Designing a minibinder for a DUF222 domain-containing protein

The target is a DUF222 domain-containing protein from Microbacteriaceae.

Target sequence: MTTPYEQEMLDKMDLLLGAVQLAYAEEIKTARADLRSDPVIAAILDTCEDWTASATVINEAVRVSESGKRTVQRRIADLIGKRALMSRGAGASMSYKSTGLL

Starting binder: DAEEEGEESSEEEEAEDEERRLLREEMREKLEEAIAYLEGLISIVEENEDEGGGSSPKVKALIVLVKIVIKLKKDFMKSL

The two are predicted to dock like this:
């Protein structure tokens, strides 16, 4: 349940986000294109449009990109560091989702 | 301390307490997603400004404002 004050704050933050996205639209577009030129990364991000179990992400990315499991795992870690991907859970319950930034 | 607002014998009170807890968790998740996005965005902005040999006062002010927004969202999340 969000108070009117909290909702107004969130609205103002969204306006600020929009301004930054417009100011840096070309840089974001370039970063996205560069990142997705790697077929392993493209496969990971395409699989994670919604929260997806780690095993599913790895297996699908291996299948689509024809790359090894260890390579896929390294790319997942890189994407989390760049904030292109989020994670939640741990061990067997680990799942990933794209932030939508890249 | 939590015991003052702990479970009462009424099923209706337990359901209301659970609904409030679920709403707080939903808000926390939304804030975590927003924070991750903003942190990634500001990294792109800072890398571009460093490569460009510096930035205008307007861009520097914008970067500071985004970092303040990130901090405010993190602080709000802690209050949940």
């Amino acid at each position: 349940m969000t108070t009117p004050y909290e909702q107004e704050m969130l609205d103002k933050m969204d306006l600020l986000l929009g301004a930054v996205q417009l100011a840096y639209a070309e840089e974001i577009k370039t970063a996205r294109a560069d990142l997705r030129s790697d077929p392993v990364i493209a496969a990971i991000l395409d699989t994670c449009e919604d929260w997806t179990a780690s095993a599913t992400v790895i297996n699908e990315a291996v299948r689509v990109s024809e790359s090894g499991k260890r390579t896929v795992q390294r790319r997942i870690a890189d994407l989390i560091g760049k904030r292109a991907l989020m994670s939640r859970g741990a061990g067997a319950s680990m799942s990933y989702k794209s932030t939508g930034l890249l | 301390d939590a015991e003052e607002e702990g479970e009462e014998s009424s099923e209706e009170e337990e359901a209301e307490d659970e609904e409030r807890r679920l709403l707080r968790e939903e808000m926390r998740e939304k804030l975590e997603e927003a924070i991750a996005y903003l942190e990634g965005l500001i990294s792109i902005v800072e890398e571009n400004e460093d490569e460009g040999g510096g930035s205008s006062p307007k861009v520097k002010a914008l970067i500071v404002l985004v970092k303040i927004v990130i901090k405010l969202k993190k602080d709000f999340m802690k209050s949940l």

All structures and outcomes here are a model's predictions, unverified by experiment.

1. Problem: Following L23V, how does the binder's predicted binding compare with the start? Solution: It is comparable. Neither leucine nor the smaller valine at this first-helix position yields a reliable pose, so there are no contacts to compare. The starting binder remains the template, the best design so far.

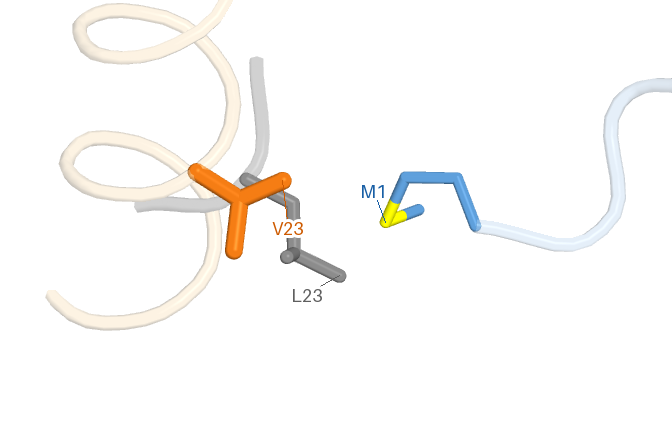
L23V near target M1, with the old side chain gray, the new one orange and target residues blue. Dashes in these pictures mark polar contacts in a single prediction; only those that persist from model to model count as bonds in the text.

2. Problem: Would S43Q be a step backward? Solution: No, a predicted step forward. A credible pose appears, with binder Q43 hydrogen-bonding to the backbone of target G81. Glutamine's longer reach probably allows a bond that serine cannot make. This becomes the template.

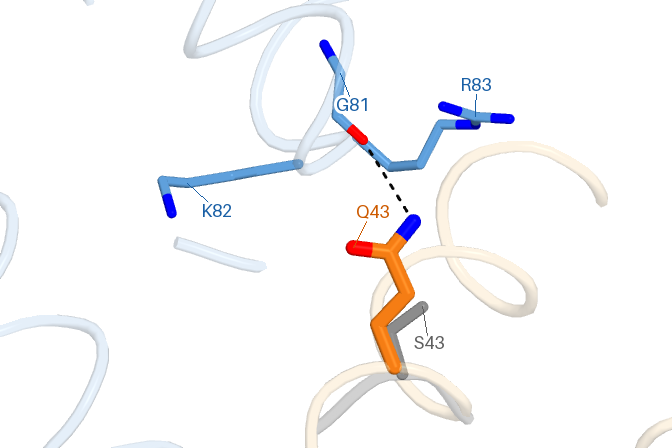
S43Q beside target G81, K82 and R83.

3. Problem: What's the binding verdict on E32A? Solution: Indifferent, with no real change predicted. Glutamate and alanine both only graze target M86, so this side chain seems to matter little, although binder A36 now rests against that methionine. The template stays.

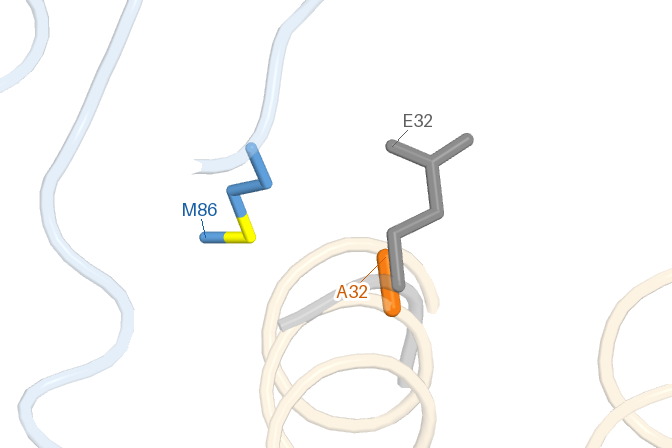
E32A beside target M86.

4. Problem: Is E39D positive, negative or null for predicted affinity? Solution: Negative, most likely. Binder E39 lies against target R83 and forms a salt bridge with it; with aspartate, the pose becomes uncertain. The charge is unchanged, so the shorter reach may be responsible. E39 stays.

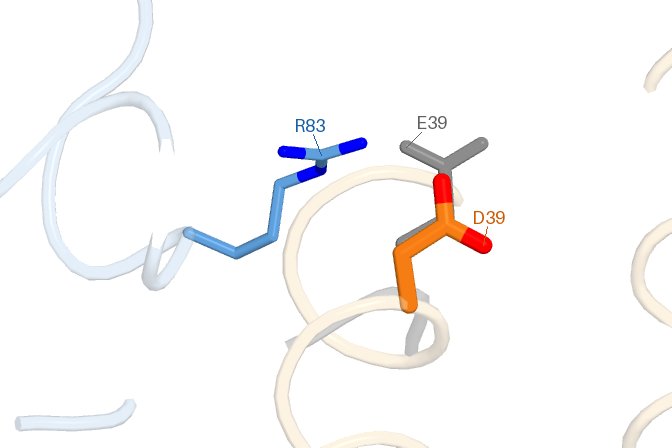
E39D beside target R83.

5. Problem: How does A36V+N48R compare with the template? Solution: It is predicted to bind better. Valine fills out the space against target R83, M86 and T99, which alanine only brushes. Arginine keeps asparagine's contact with target E27 and adds a salt bridge. Either could help, and other contacts rearrange too, with binder L41 gaining target Y24 and binder L62 losing target V20. Both substitutions enter the template.

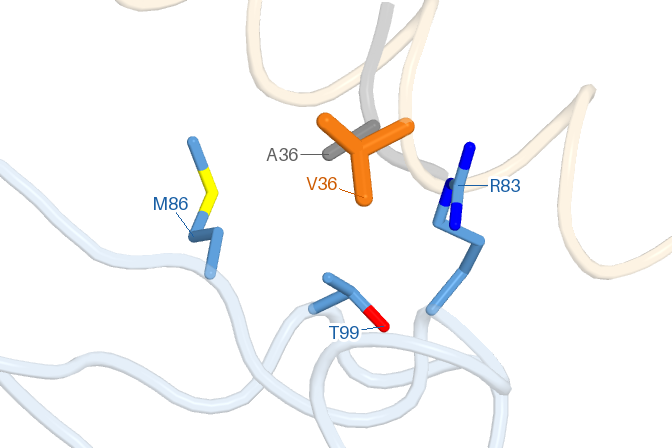
A36V with target R83, M86 and T99.

6. Problem: Does E39Q+I44R set the binder back? Solution: Yes, predicted binding worsens greatly, and no dependable pose remains. E39Q removes the charge that pairs with target R83. I44R puts a long, charged side chain where isoleucine nestles against target E27, A31 and L101. Either could be damaging, and neither is kept.

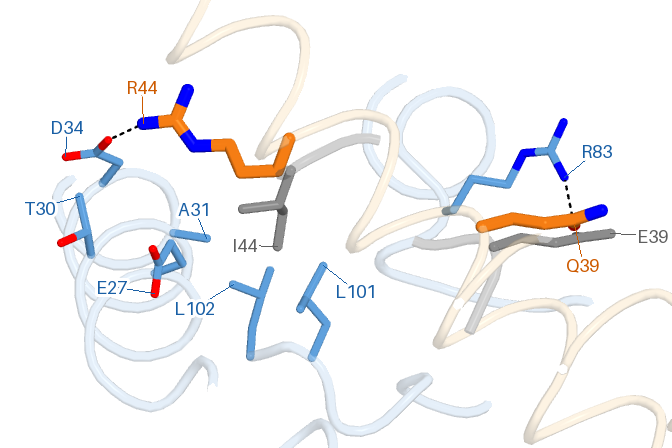
I44R+E39Q with target E27, A31, R83 and L101.

7. Problem: What's the verdict on L41E+I44T? Solution: Unfavorable, with far weaker binding predicted and no trustworthy pose. In the template, binder L41 covers target V20, Y24 and I28, next to the patch under binder I44. Charged and polar replacements probably suit this largely hydrophobic surface poorly. The template stands.

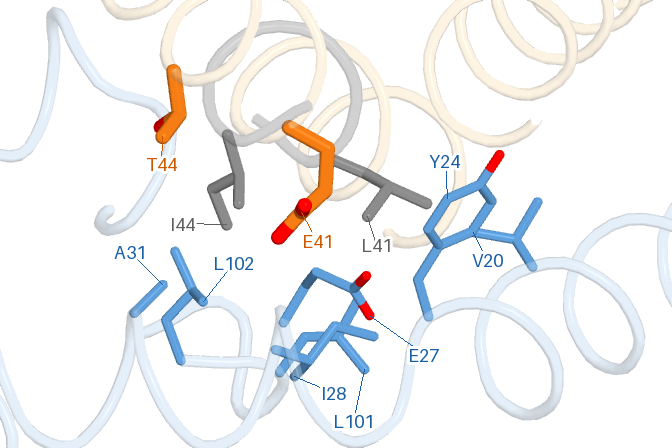
L41E+I44T with target V20, Y24, I28, A31 and L101.

8. Problem: How would you rate V36L+G40N for affinity? Solution: Strongly negative, the model predicts, and it cannot place the binder reliably. Binder V36 already fits against target R83, M86 and T99, while binder G40 skims target K82, R83 and L101. Enlarging both may crowd a close approach, though their effects cannot be separated. Both are dropped.

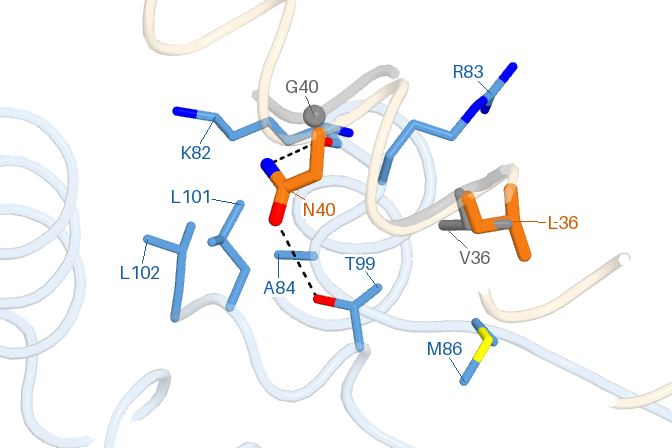
G40N+V36L with target K82, R83, M86, T99 and L101.

9. Problem: Following E33I+E46K+L72I, how does the binder compare with the template? Solution: It is predicted to bind far better. Position 33 gives up a salt bridge with target K97, but isoleucine lies across target M86, K97 and T99, a strand-and-loop surface that may prefer nonpolar cover. Position 46 makes no lasting contact either way. In the second helix, position 72 trades packing against target M13 for a light touch on target M9. Binder E26, M27 and K30 also gain contacts around target M9 and L10, while a few others lapse. No substitution can claim the gain alone, and all three join the template.

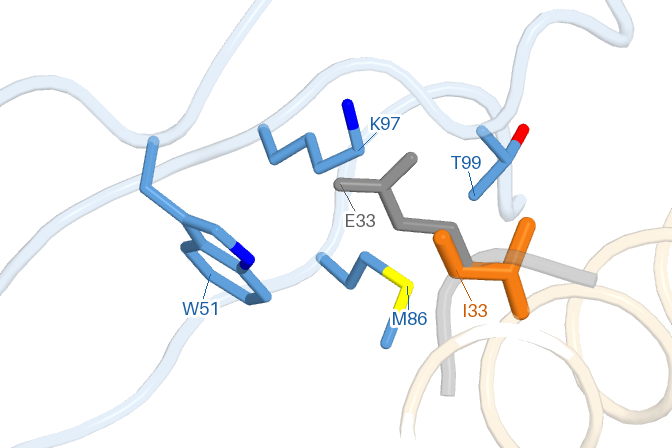
E33I with target W51, M86, K97 and T99.

10. Problem: Would L31A be a step backward? Solution: No, the prediction is more like standing still. Alanine mostly loses leucine's hold on target M13, and binder Y37 loses its hydrogen bond to target Q21. Binder I72 and F76 settle against target M13 and M9 respectively, perhaps compensating. L31 is retained.

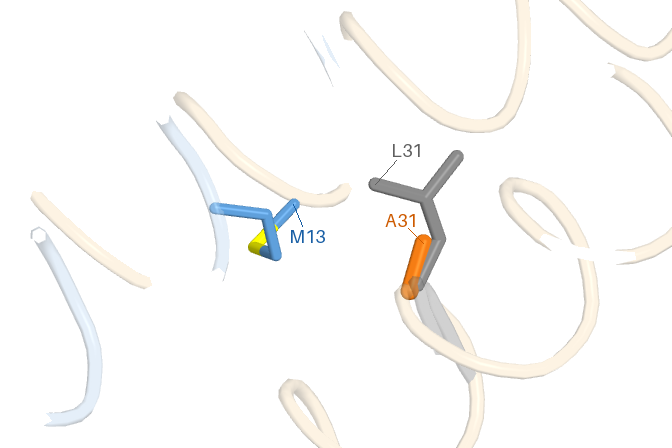
L31A beside target M13.

11. Problem: What's the binding verdict on R24I+A34S+Y37G? Solution: Unfavorable, with weaker binding predicted. Position 24 loses a faint contact with target E6, and position 34 leaves target L17. Glycine cannot replace the tyrosine ring against target L17, G100 and L101, or its hydrogen bond to target Q21. The binder shifts, losing contacts with target M9 and L10. The missing ring is a plausible but unisolated cause. The template is unchanged.

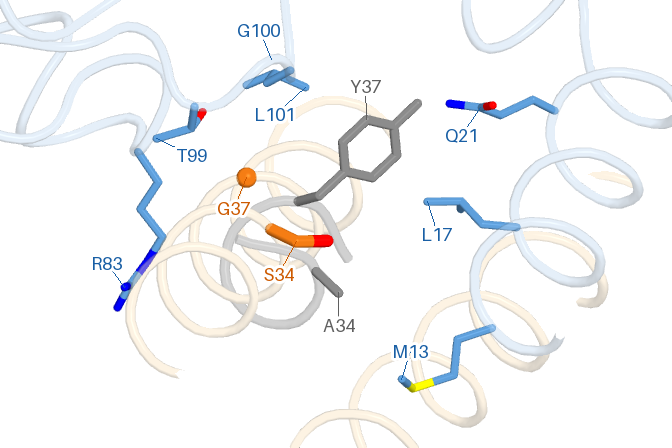
Y37G+A34S with target L17, Q21, G100 and L101.

12. Problem: Is A61P+I68L positive, negative or null? Solution: Null for predicted affinity. Both lie in the binder's second helix, where position 61 grazes target Y24 before and after, and position 68 stays clear of the target. Small gains elsewhere, at target E6 and M9, bring no evident benefit. Neither substitution is adopted.

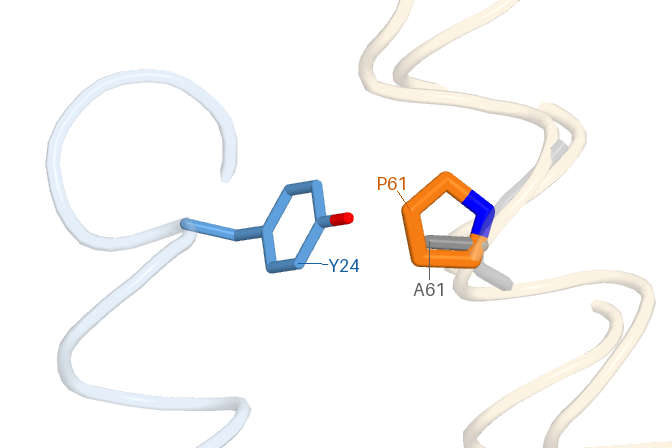
A61P, one of the two substitutions, beside target Y24.

13. Problem: How does A61P alone compare with the template? Solution: It is expected to bind comparably. The slight contact with target Y24 persists. Proline often disrupts helices, but may be tolerated here because it lies near this helix's beginning. A61 stays.

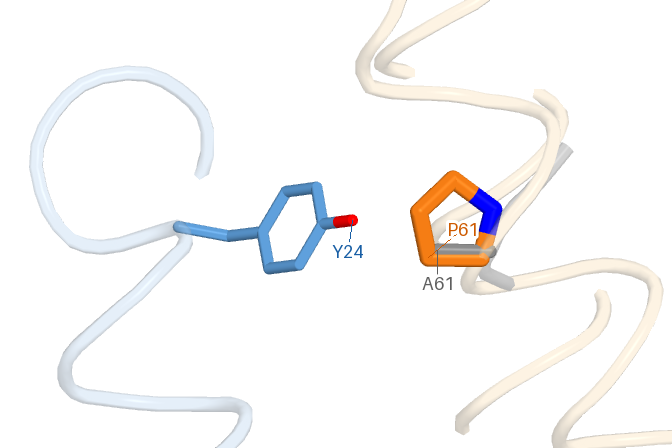
A61P alone beside target Y24.

14. Problem: Is E29A+L41I a step backward? Solution: Yes, predicted binding worsens. Alanine loses glutamate's hydrogen bond and packing with target W51. Binder I41 still meets target Y24, I28 and L101, although binder I33 and I44 lose target T99 and L102 respectively. The W51 loss may explain the decline, but isoleucine's different branching could contribute. Both are discarded.

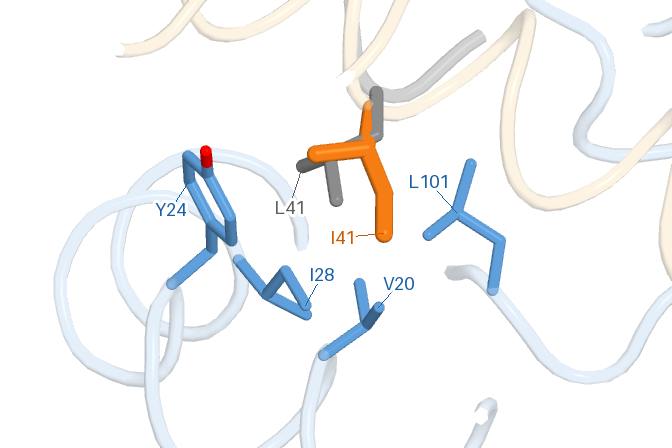
L41I with target V20, Y24, I28 and L101.

15. Problem: What's the verdict on I44T? Solution: Unfavorable, as weaker binding is predicted. Isoleucine spans target E27, A31, L101 and L102, whereas threonine meets only target I28. Both branch near the backbone, so this single substitution suggests that size and hydrophobicity matter here. I44 stays.

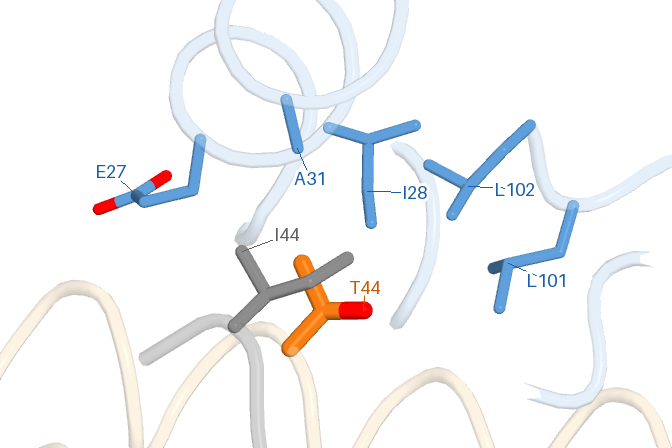
I44T with target E27, I28, A31, L101 and L102.

16. Problem: How would you rate I44P for affinity? Solution: Strongly negative, most likely. Proline keeps none of isoleucine's contacts, and the binder shifts, gaining contacts at target L17, V20 and Q21 but losing others at target M9 and L10. Besides removing hydrophobic cover, proline probably distorts the binder's first helix. The template holds.

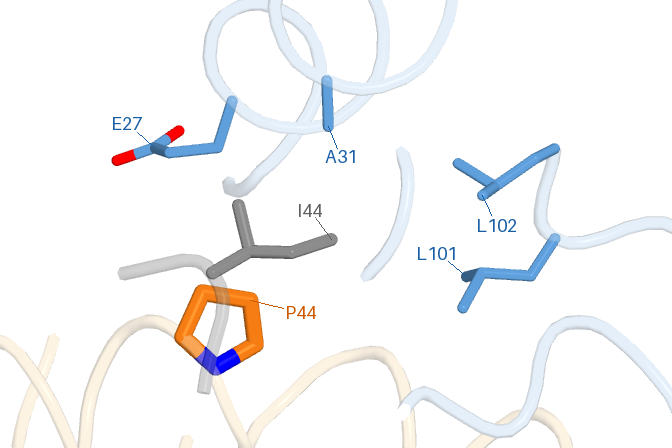
I44P with target E27, A31, L101 and L102.

17. Problem: Following E29N+K30D+Q43R, how does the binder compare with the template? Solution: It is predicted to bind far worse. Asparagine loses target W51 and only brushes target R88. K30D gives up packing against target L10 and M13 and a salt bridge with target D14, which aspartate would tend to repel. Arginine loses the hydrogen bond to target G81. The pose shifts, and new contacts, including a salt bridge from binder R48 to target E27, apparently cannot compensate. Each loss may contribute, and none of the substitutions is kept.

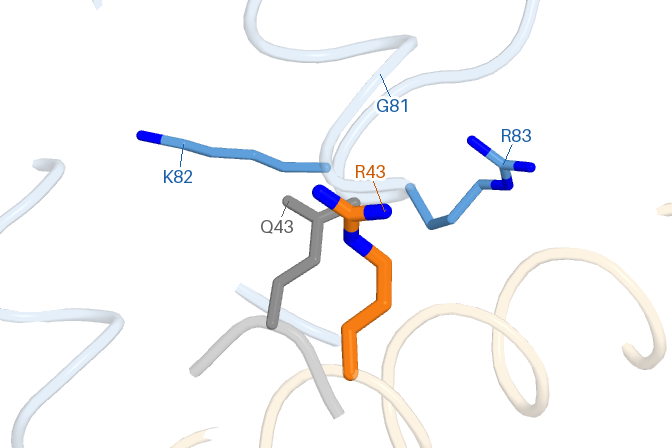
Q43R with target G81, K82 and R83.

The best design overall is design 9, carrying E33I+A36V+S43Q+E46K+N48R+L72I. It is predicted to bind far better than the start, with a confidently modelled interface.

Final binder: DAEEEGEESSEEEEAEDEERRLLREEMREKLEIAIVYLEGLIQIVKEREDEGGGSSPKVKALIVLVKIVIKIKKDFMKSL

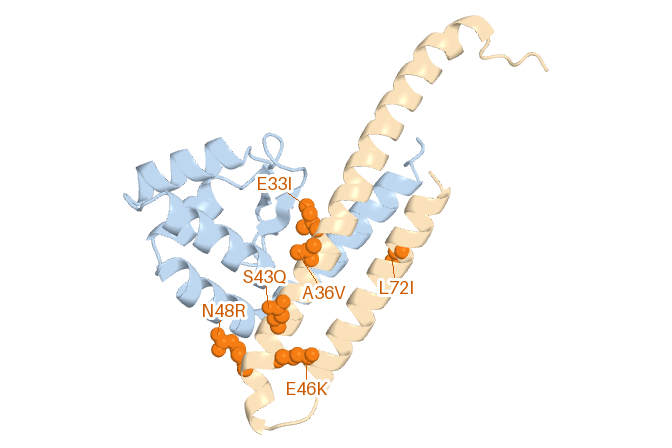
The final complex, with the target pale blue, the binder pale orange and side chains that differ from the start as orange spheres.

The predictions favor a binder whose first helix lays hydrophobic side chains along the target. Binder I44 has the clearest individual support, covering target E27, A31, L101 and L102. Designs with several substitutions also point to leucine at 41 against target Y24 and I28, tyrosine at 37 against target L17 and L101, and the branched I33 and V36 over target M86 and T99. The second helix adds contacts with target M13, L16 and Y24.

Around this core, the predictions favor polar side chains with enough reach: binder Q43 for the backbone of target G81 and binder E39 for target R83. With less direct support, they favor binder E29 for target W51, K30 for target D14 and R48 near target E27. Binder positions 31, 32 and 61 tolerate the changes tried. The predictions argue against threonine or proline at 44 and aspartate at 39. From combined substitutions only, they also argue against charge at 41 or 44, removing the ring at 37, and extra bulk at 36 and 40.